# Mutations at a nanobody interface with an anti-sigma factor antagonist

The target is an anti-sigma factor antagonist from Pseudonocardiaceae.

Target sequence: MDFRGCTPYEEHPMSTDVFHDEELVSVDVSREADVVVVRVTGELDMSTLEPVERAVWQELAADPRGLVVDMRDVTFCGSTGLRLLVQARQRATSTRAGFRVVTAMNPTVSRVLEISGLDTVFEQCESVSDAVRELTAAA

Starting nanobody sequence: QVQLQESGGGLVQAGGSLRLSCAASGNTDDLEYMGWYRQAPGKEREFVAAIIEGLPPKYADSVKGRFTISRDNAKNTVYLQMNSLKPEDTAVYYCASGFPAYWGQGTQVTVSS

The predicted pose of the binder on its target:
Amino acid sequence: MDFRGCTPYEEHPMSTDVFHDEELVSVDVSREADVVVVRVTGELDMSTLEPVERAVWQELAADPRGLVVDMRDVTFCGSTGLRLLVQARQRATSTRAGFRVVTAMNPTVSRVLEISGLDTVFEQCESVSDAVRELTAAA
Amino acid sequence: QVQLQESGGGLVQAGGSLRLSCAASGNTDDLEYMGWYRQAPGKEREFVAAIIEGLPPKYADSVKGRFTISRDNAKNTVYLQMNSLKPEDTAVYYCASGFPAYWGQGTQVTVSS
């Protein structure tokens, strides 16, 4: 088998404190009318899961009216990200919290949901405002 | 890693039945999602059914009422009972796990009219 191997790894010469940490994922938590919005930006996989998972579990432990996971700016969603969404929905349901995912035509997320057969499991929304409105109107 | 092995495919008359099996081994976290997919000649691979821990089974609309997915946790084996088979069910059927990250090699199902 021929392959055009490129060895892109290059050790930084004489690593110093000048280089700052890089974030592969960013998590922002906000609240609207007792609905918690967890916004995920960047890559969602095994190596980045912990901060996202912690935020989701911490907010669900406070018994919110609902949880919105905003995935509009997710640039990668692997199987571990899908597992988190399923588990979050199940836990929200067990405490009678509503659950919504905001995908807003992000093909990175929408395609993965479709391929997995999960596209009908979640109440998907185009915007956070729509999700919050739906969760607060269902009272 | 997960390893998946399908069996039970074959040739069957329209209106008949087949039962597919998928034996799984490996990381049990990846087995909380087990599903069946199929690919007919000239078509894209499509979702058929899935068992997801903590959720009711999911089915594609084209197979609802005719196909049943079930699981034997002691054997790490998922089954697809296919009843009232139609020629359009003819495809290679694939087992998948890990939402789905892992795939079997596939088993041929041919439904003759």

None of these nanobodies has been made or assayed, and all structures and binding effects are predictions.

## CDR contacts with the target helices

The first variant, I52->H in the binder's CDR2 (numbered sequentially along the chain), scores far below the starting design, which serves as the reference. I52 lies at the edge of target V86 and L118, and with histidine the model finds no reliable binding arrangement. A polar ring probably suits this hydrophobic surface less well than an aliphatic side chain.

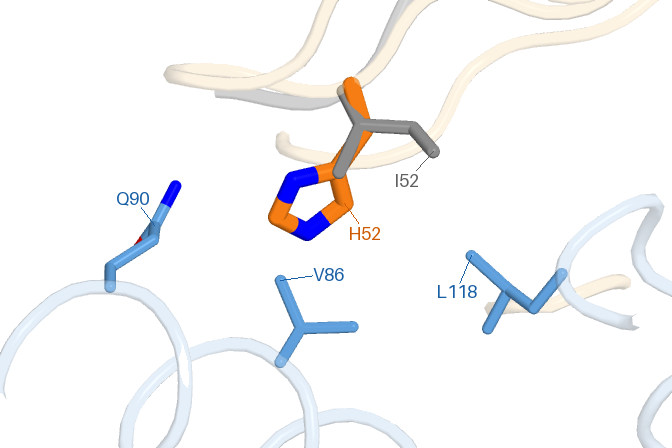
I52->H is shown with the old side chain in gray, the new one in orange, and target V86, Q90 and L118 in blue. The close-ups each come from a single predicted structure, whose polar contacts are dashed; a bond that most other predictions lack is treated as absent in the text.

With G98->S in CDR3, predicted affinity decreases. Glycine only grazes target S79, while serine also brushes R83, and the backbone of binder D29 loses its hydrogen bond to that arginine. The added side chain may disturb how R83 meets CDR1.

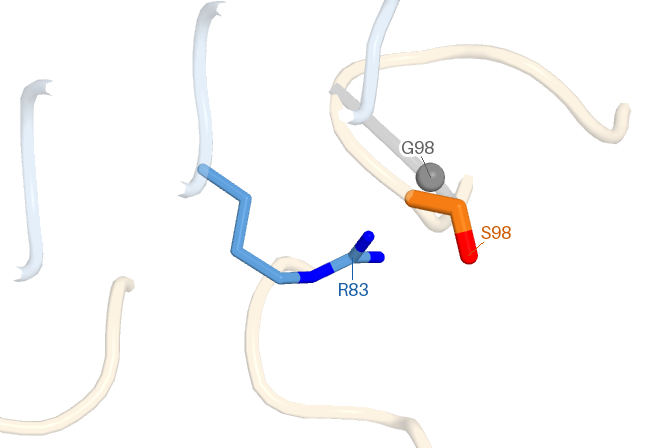
G98->S is shown beside target R83.

Y33->T/E53->Q/G98->K, which alters all three CDRs, is much less likely to bind, by the model. In the reference, binder Y33 rests against target S116 and hydrogen bonds to its backbone, while E53 and G98 lightly touch target Q90 and S79, respectively. The variant cannot be placed with confidence. Losing the tyrosine or bringing lysine near target R83 could be responsible, but their effects are not separated.

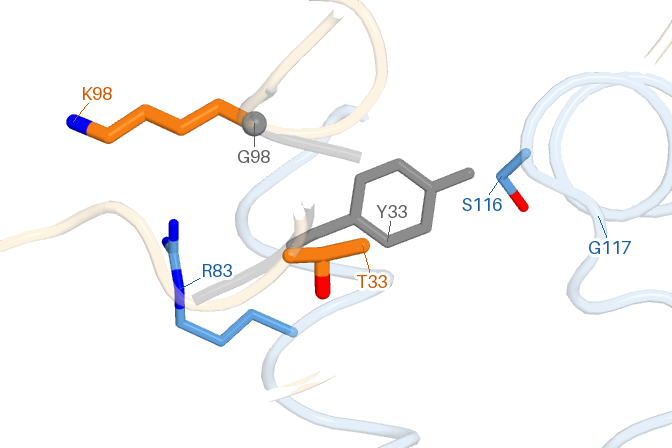
Y33->T and G98->K are laid onto the reference pose, with target R83, S116 and G117.

Y33->L alone, in CDR1, is predicted to be very harmful, again leaving no dependable complex. Leucine is hydrophobic but lacks the ring and hydroxyl of tyrosine. This suggests that nonpolar bulk cannot replace the combined packing and hydrogen bonding at target S116.

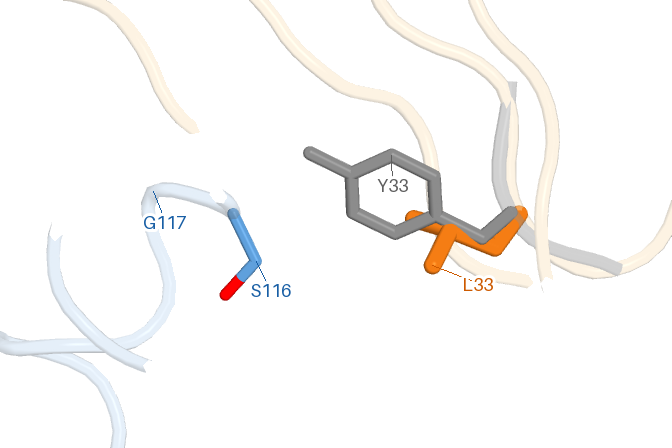
Y33->L is laid onto the reference pose, near target S116 and G117.

For A101->E in CDR3, predicted affinity increases. Alanine scarcely reaches target S79, whereas the longer glutamate forms a hydrogen bond with it. A carboxylate is a good acceptor for a serine hydroxyl, which plausibly explains the gain. The mutation is carried forward in the new reference.

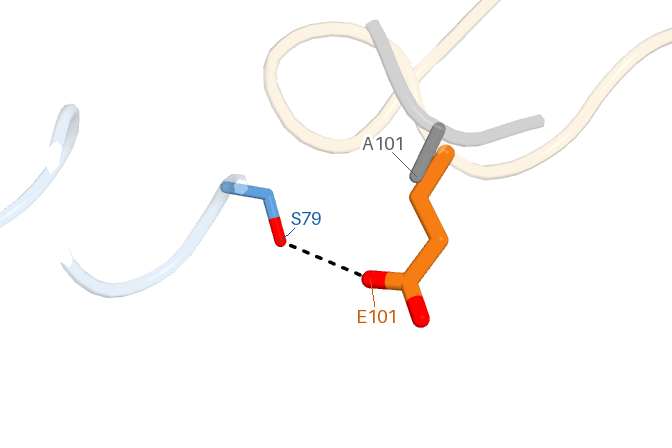
A101->E is shown with target S79.

## The loops around target R83 and Q90

G54->N/G98->S/P100->L scores about level with the reference and is not kept. In CDR2, the backbone hydrogen bond from G54 to target Q90 gives way to a marginal contact. In CDR3, S98 brushes target S79 and R83, and L100 extends proline's contact with target S116 to F3 and I115. Since G98->S alone is unfavorable in the starting design, the wider packing of leucine may be offsetting losses elsewhere.

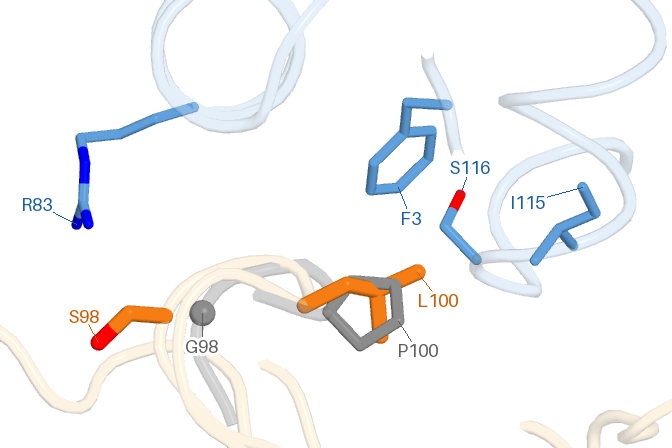
P100->L and G98->S are shown with target F3, R83, I115 and S116.

The G98->A variant is a far poorer predicted binder, with no trustworthy placement on the target. Glycine's faint contact with target S79 does not explain so large an effect. CDR3 may need a backbone shape that glycine adopts most easily, although why alanine costs more than serine is unclear.

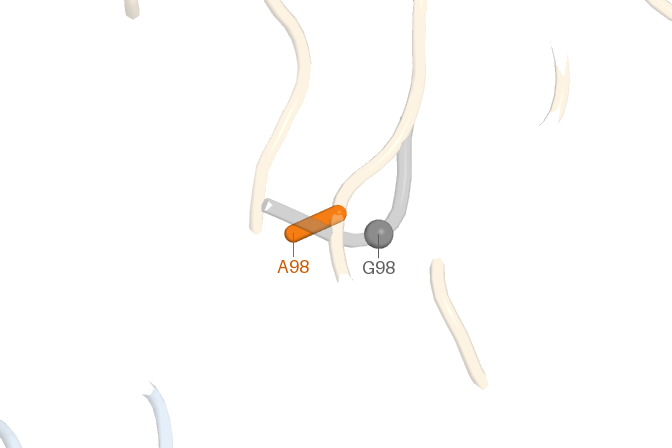
G98->A is laid onto the reference pose, with no target residue close enough to be drawn.

E53->T in CDR2 is predicted to be harmless, though it brings no gain. Glutamate has no persistent target contact, and threonine only skims target Q90, so this position appears to contribute little directly. The reference retains E53.

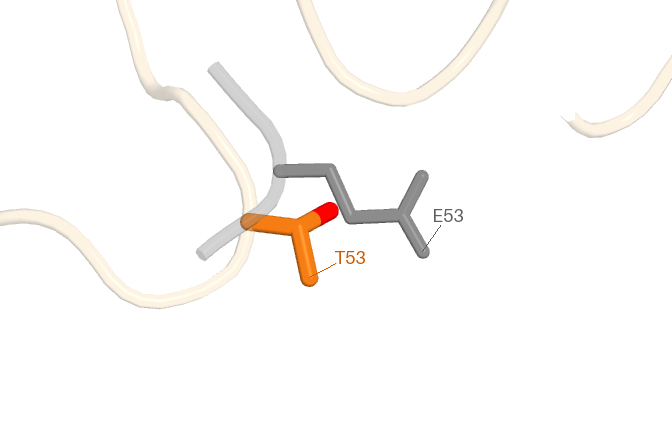
E53->T is shown with no target residue near enough to be drawn.

Predicted affinity falls sharply with D29->Y/L55->N/F99->G, and no convincing complex emerges. In the reference, F99 of CDR3 lies across target S79, L82, R83, V86 and L118. L55 of CDR2 leans on target Q90 and V121, while D29 of CDR1 only grazes R83. Removing the broadly packed phenyl ring is a likely cause, but the other mutations may share the cost.

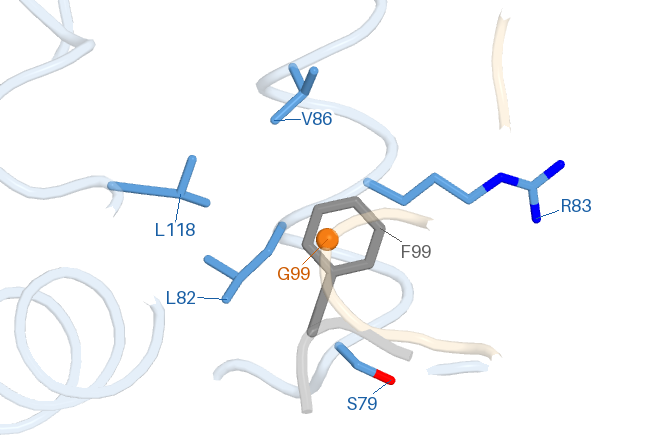
F99->G is shown with target S79, L82, R83, V86 and L118.

G54->D in CDR2 scores below the reference. As with asparagine here, the backbone hydrogen bond to target Q90 fades to a slight contact, and new packing of binder I52 against target L118 does not make up the difference. Glycine may help the loop turn its backbone toward Q90.

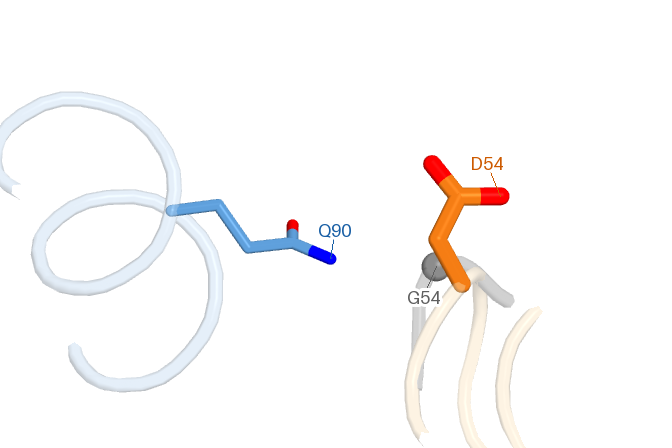
G54->D is shown beside target Q90.

D29->S/E32->G/Y33->I, all in CDR1, is predicted to be strongly harmful, and the nanobody docks differently. S29 loses the light contact with target R83. G32 gives up glutamate's packing and salt bridge with R83 and merely brushes target S79. I33 lies against target G78, S79, L82 and S116, but lacks tyrosine's hydrogen bond. The lost polar interactions probably help set the original orientation, though their individual roles are not resolved.

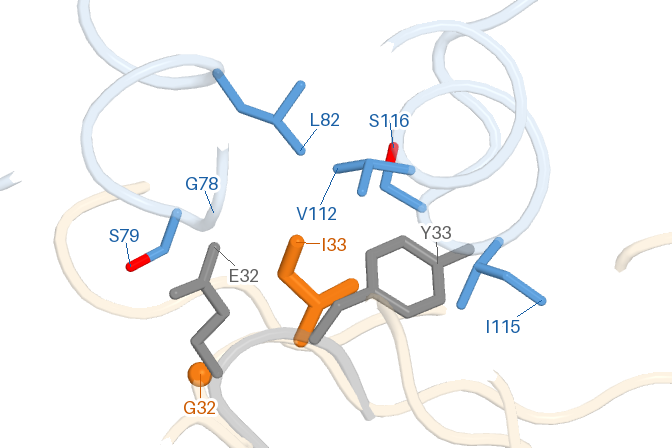
Y33->I and E32->G are shown with the old binder laid onto the new pose, among target G78, S79, L82, V112, I115 and S116.

## CDR3 and the surface near target S79, I115 and S116

P100->N in CDR3 gives a poorer predicted binder. Proline sits against target S116, and asparagine replaces that packing with a hydrogen bond to the same residue. The bond may not repay the cost of removing water from the amide and losing a nonpolar contact.

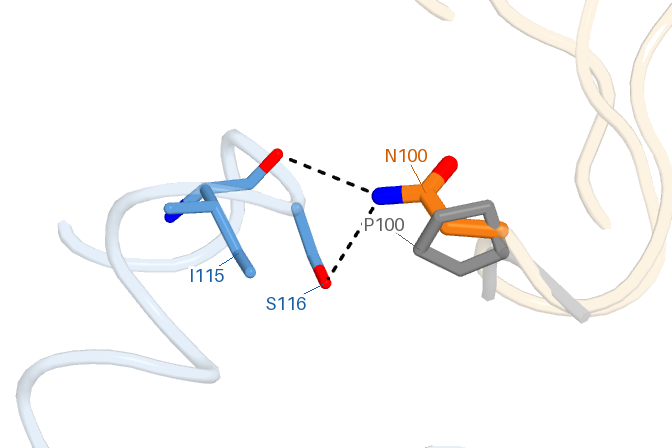
P100->N is shown with target I115 and S116.

With P100->R, the nanobody is less likely to bind, by the model. Arginine reaches target I115 as well as S116, so a wider contact is not enough. Its charge may be poorly accommodated beside the hydrophobic isoleucine.

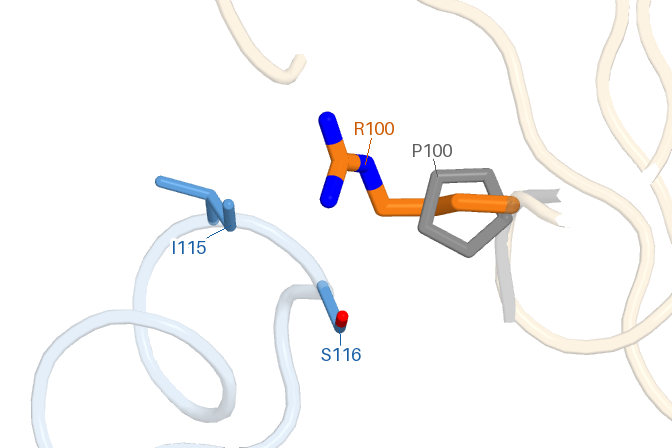
P100->R is shown next to target I115 and S116.

I52->V/P56->S/P100->L scores above the reference. In CDR2, V52 lightly touches target V86 in addition to L118, and position 56 has no lasting target contact before or after. In CDR3, L100 adds target I115 to the contact with S116, as arginine does, but without a charge. Elsewhere, binder Y33 gains packing against target L118, while E101 loses its hydrogen bond to target S79. Better hydrophobic contact is a reasonable explanation, although no single mutation can be credited. All three join E101 in the new reference.

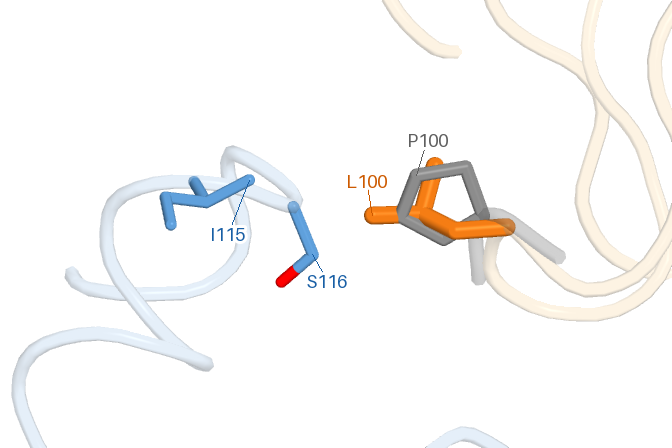
P100->L is shown with target I115 and S116.

G98->E lowers predicted affinity. Where glycine only skims target S79 and R83, glutamate forms a salt bridge with R83. Binder D30 loses its own bridge to that arginine, however, even as E32 gains a hydrogen bond to target Q87. The new charge pair seems to displace an existing one, and the result again fits a loop that prefers glycine.

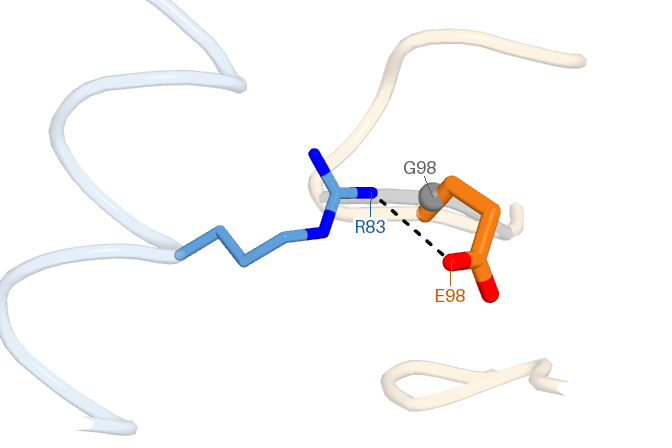
G98->E is shown with target R83.

L100->F leaves predicted affinity essentially unchanged. The ring keeps the contacts with target I115 and S116 and adds L82 and V112. Target S79 also gains a hydrogen bond with the backbone of binder G98 and packing from E101. The site appears to tolerate a larger hydrophobic residue, but the contacts do not explain the lack of benefit. L100 stays in the reference.

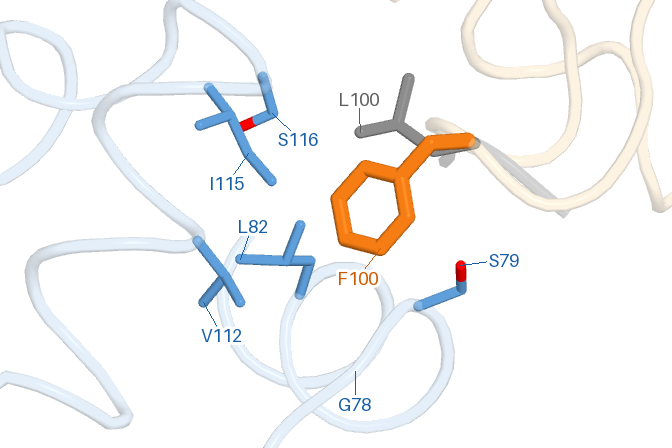
L100->F is shown among target G78, S79, L82, V112, I115 and S116.

V52->I/L100->G/E101->A is predicted to be harmful. G100 gives up the packing against target I115 and S116 and only grazes target F3. I52 lightly touches target V121 as well as V86 and L118, and position 101 remains at the fringe of target S79. Binder L55 gains packing against target Q90, while Y33 loses it at L118. Removal of the leucine side chain is a plausible cause, but it cannot be separated from the two reversions.

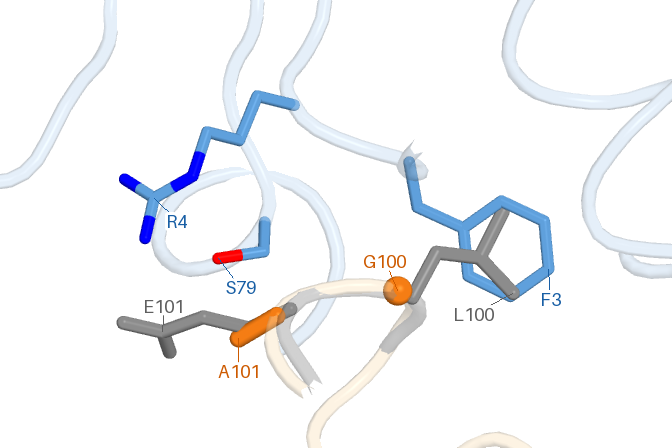
L100->G and E101->A are shown with the old binder laid onto the new pose, near target F3, R4 and S79.

## The interface as a whole

The best design carries I52->V/P56->S/P100->L/A101->E. It is a far better predicted binder than the starting nanobody, and its interface is modelled with moderate confidence.

Final nanobody sequence: QVQLQESGGGLVQAGGSLRLSCAASGNTDDLEYMGWYRQAPGKEREFVAAIVEGLSPKYADSVKGRFTISRDNAKNTVYLQMNSLKPEDTAVYYCASGFLEYWGQGTQVTVSS

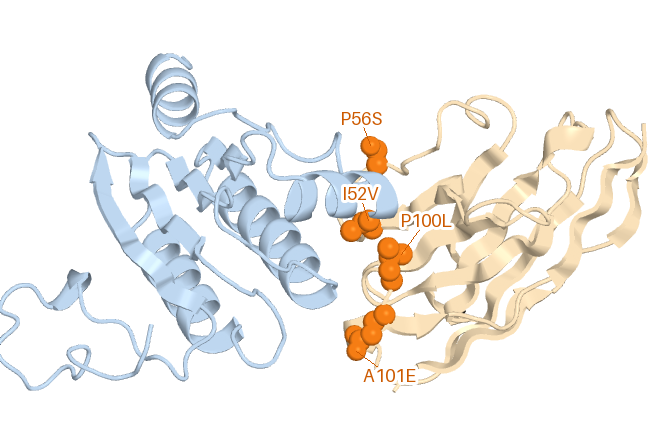
The final complex is shown with the target in pale blue, the binder in pale orange, and the side chains that differ from the start as orange spheres.

The predictions favor a binder that covers the target's hydrophobic surface and pairs with the polar groups around it. In CDR3, aromatic F99 spans target L82, V86 and L118, and a sizeable nonpolar residue at 100, leucine or phenylalanine, covers target I115 and S116. In CDR1, acidic D30 and E32 form salt bridges with target R83, while Y33 supplies a ring for packing and a hydrogen bond to the backbone of target S116. Binder L55 and K58 meet target V121, and framework residues Y37 and F47 contact the target stretch from I115 to G117. Because D30, Y37, F47 and K58 are never varied, and E32, L55 and F99 change only in combinations, their individual importance is inferred mainly from the modelled structure.

Around this core, the model prefers an aliphatic residue at binder position 52 and glycine at 54 and 98. It also favors glutamate over alanine at 101, although the hydrogen bond to target S79 does not persist in the final design. The predictions argue against histidine at 52, aspartate at 54, replacing Y33 or G98, and placing polar or charged residues such as asparagine and arginine at 100. They also caution against pursuing a new hydrogen bond or salt bridge at the expense of an existing contact.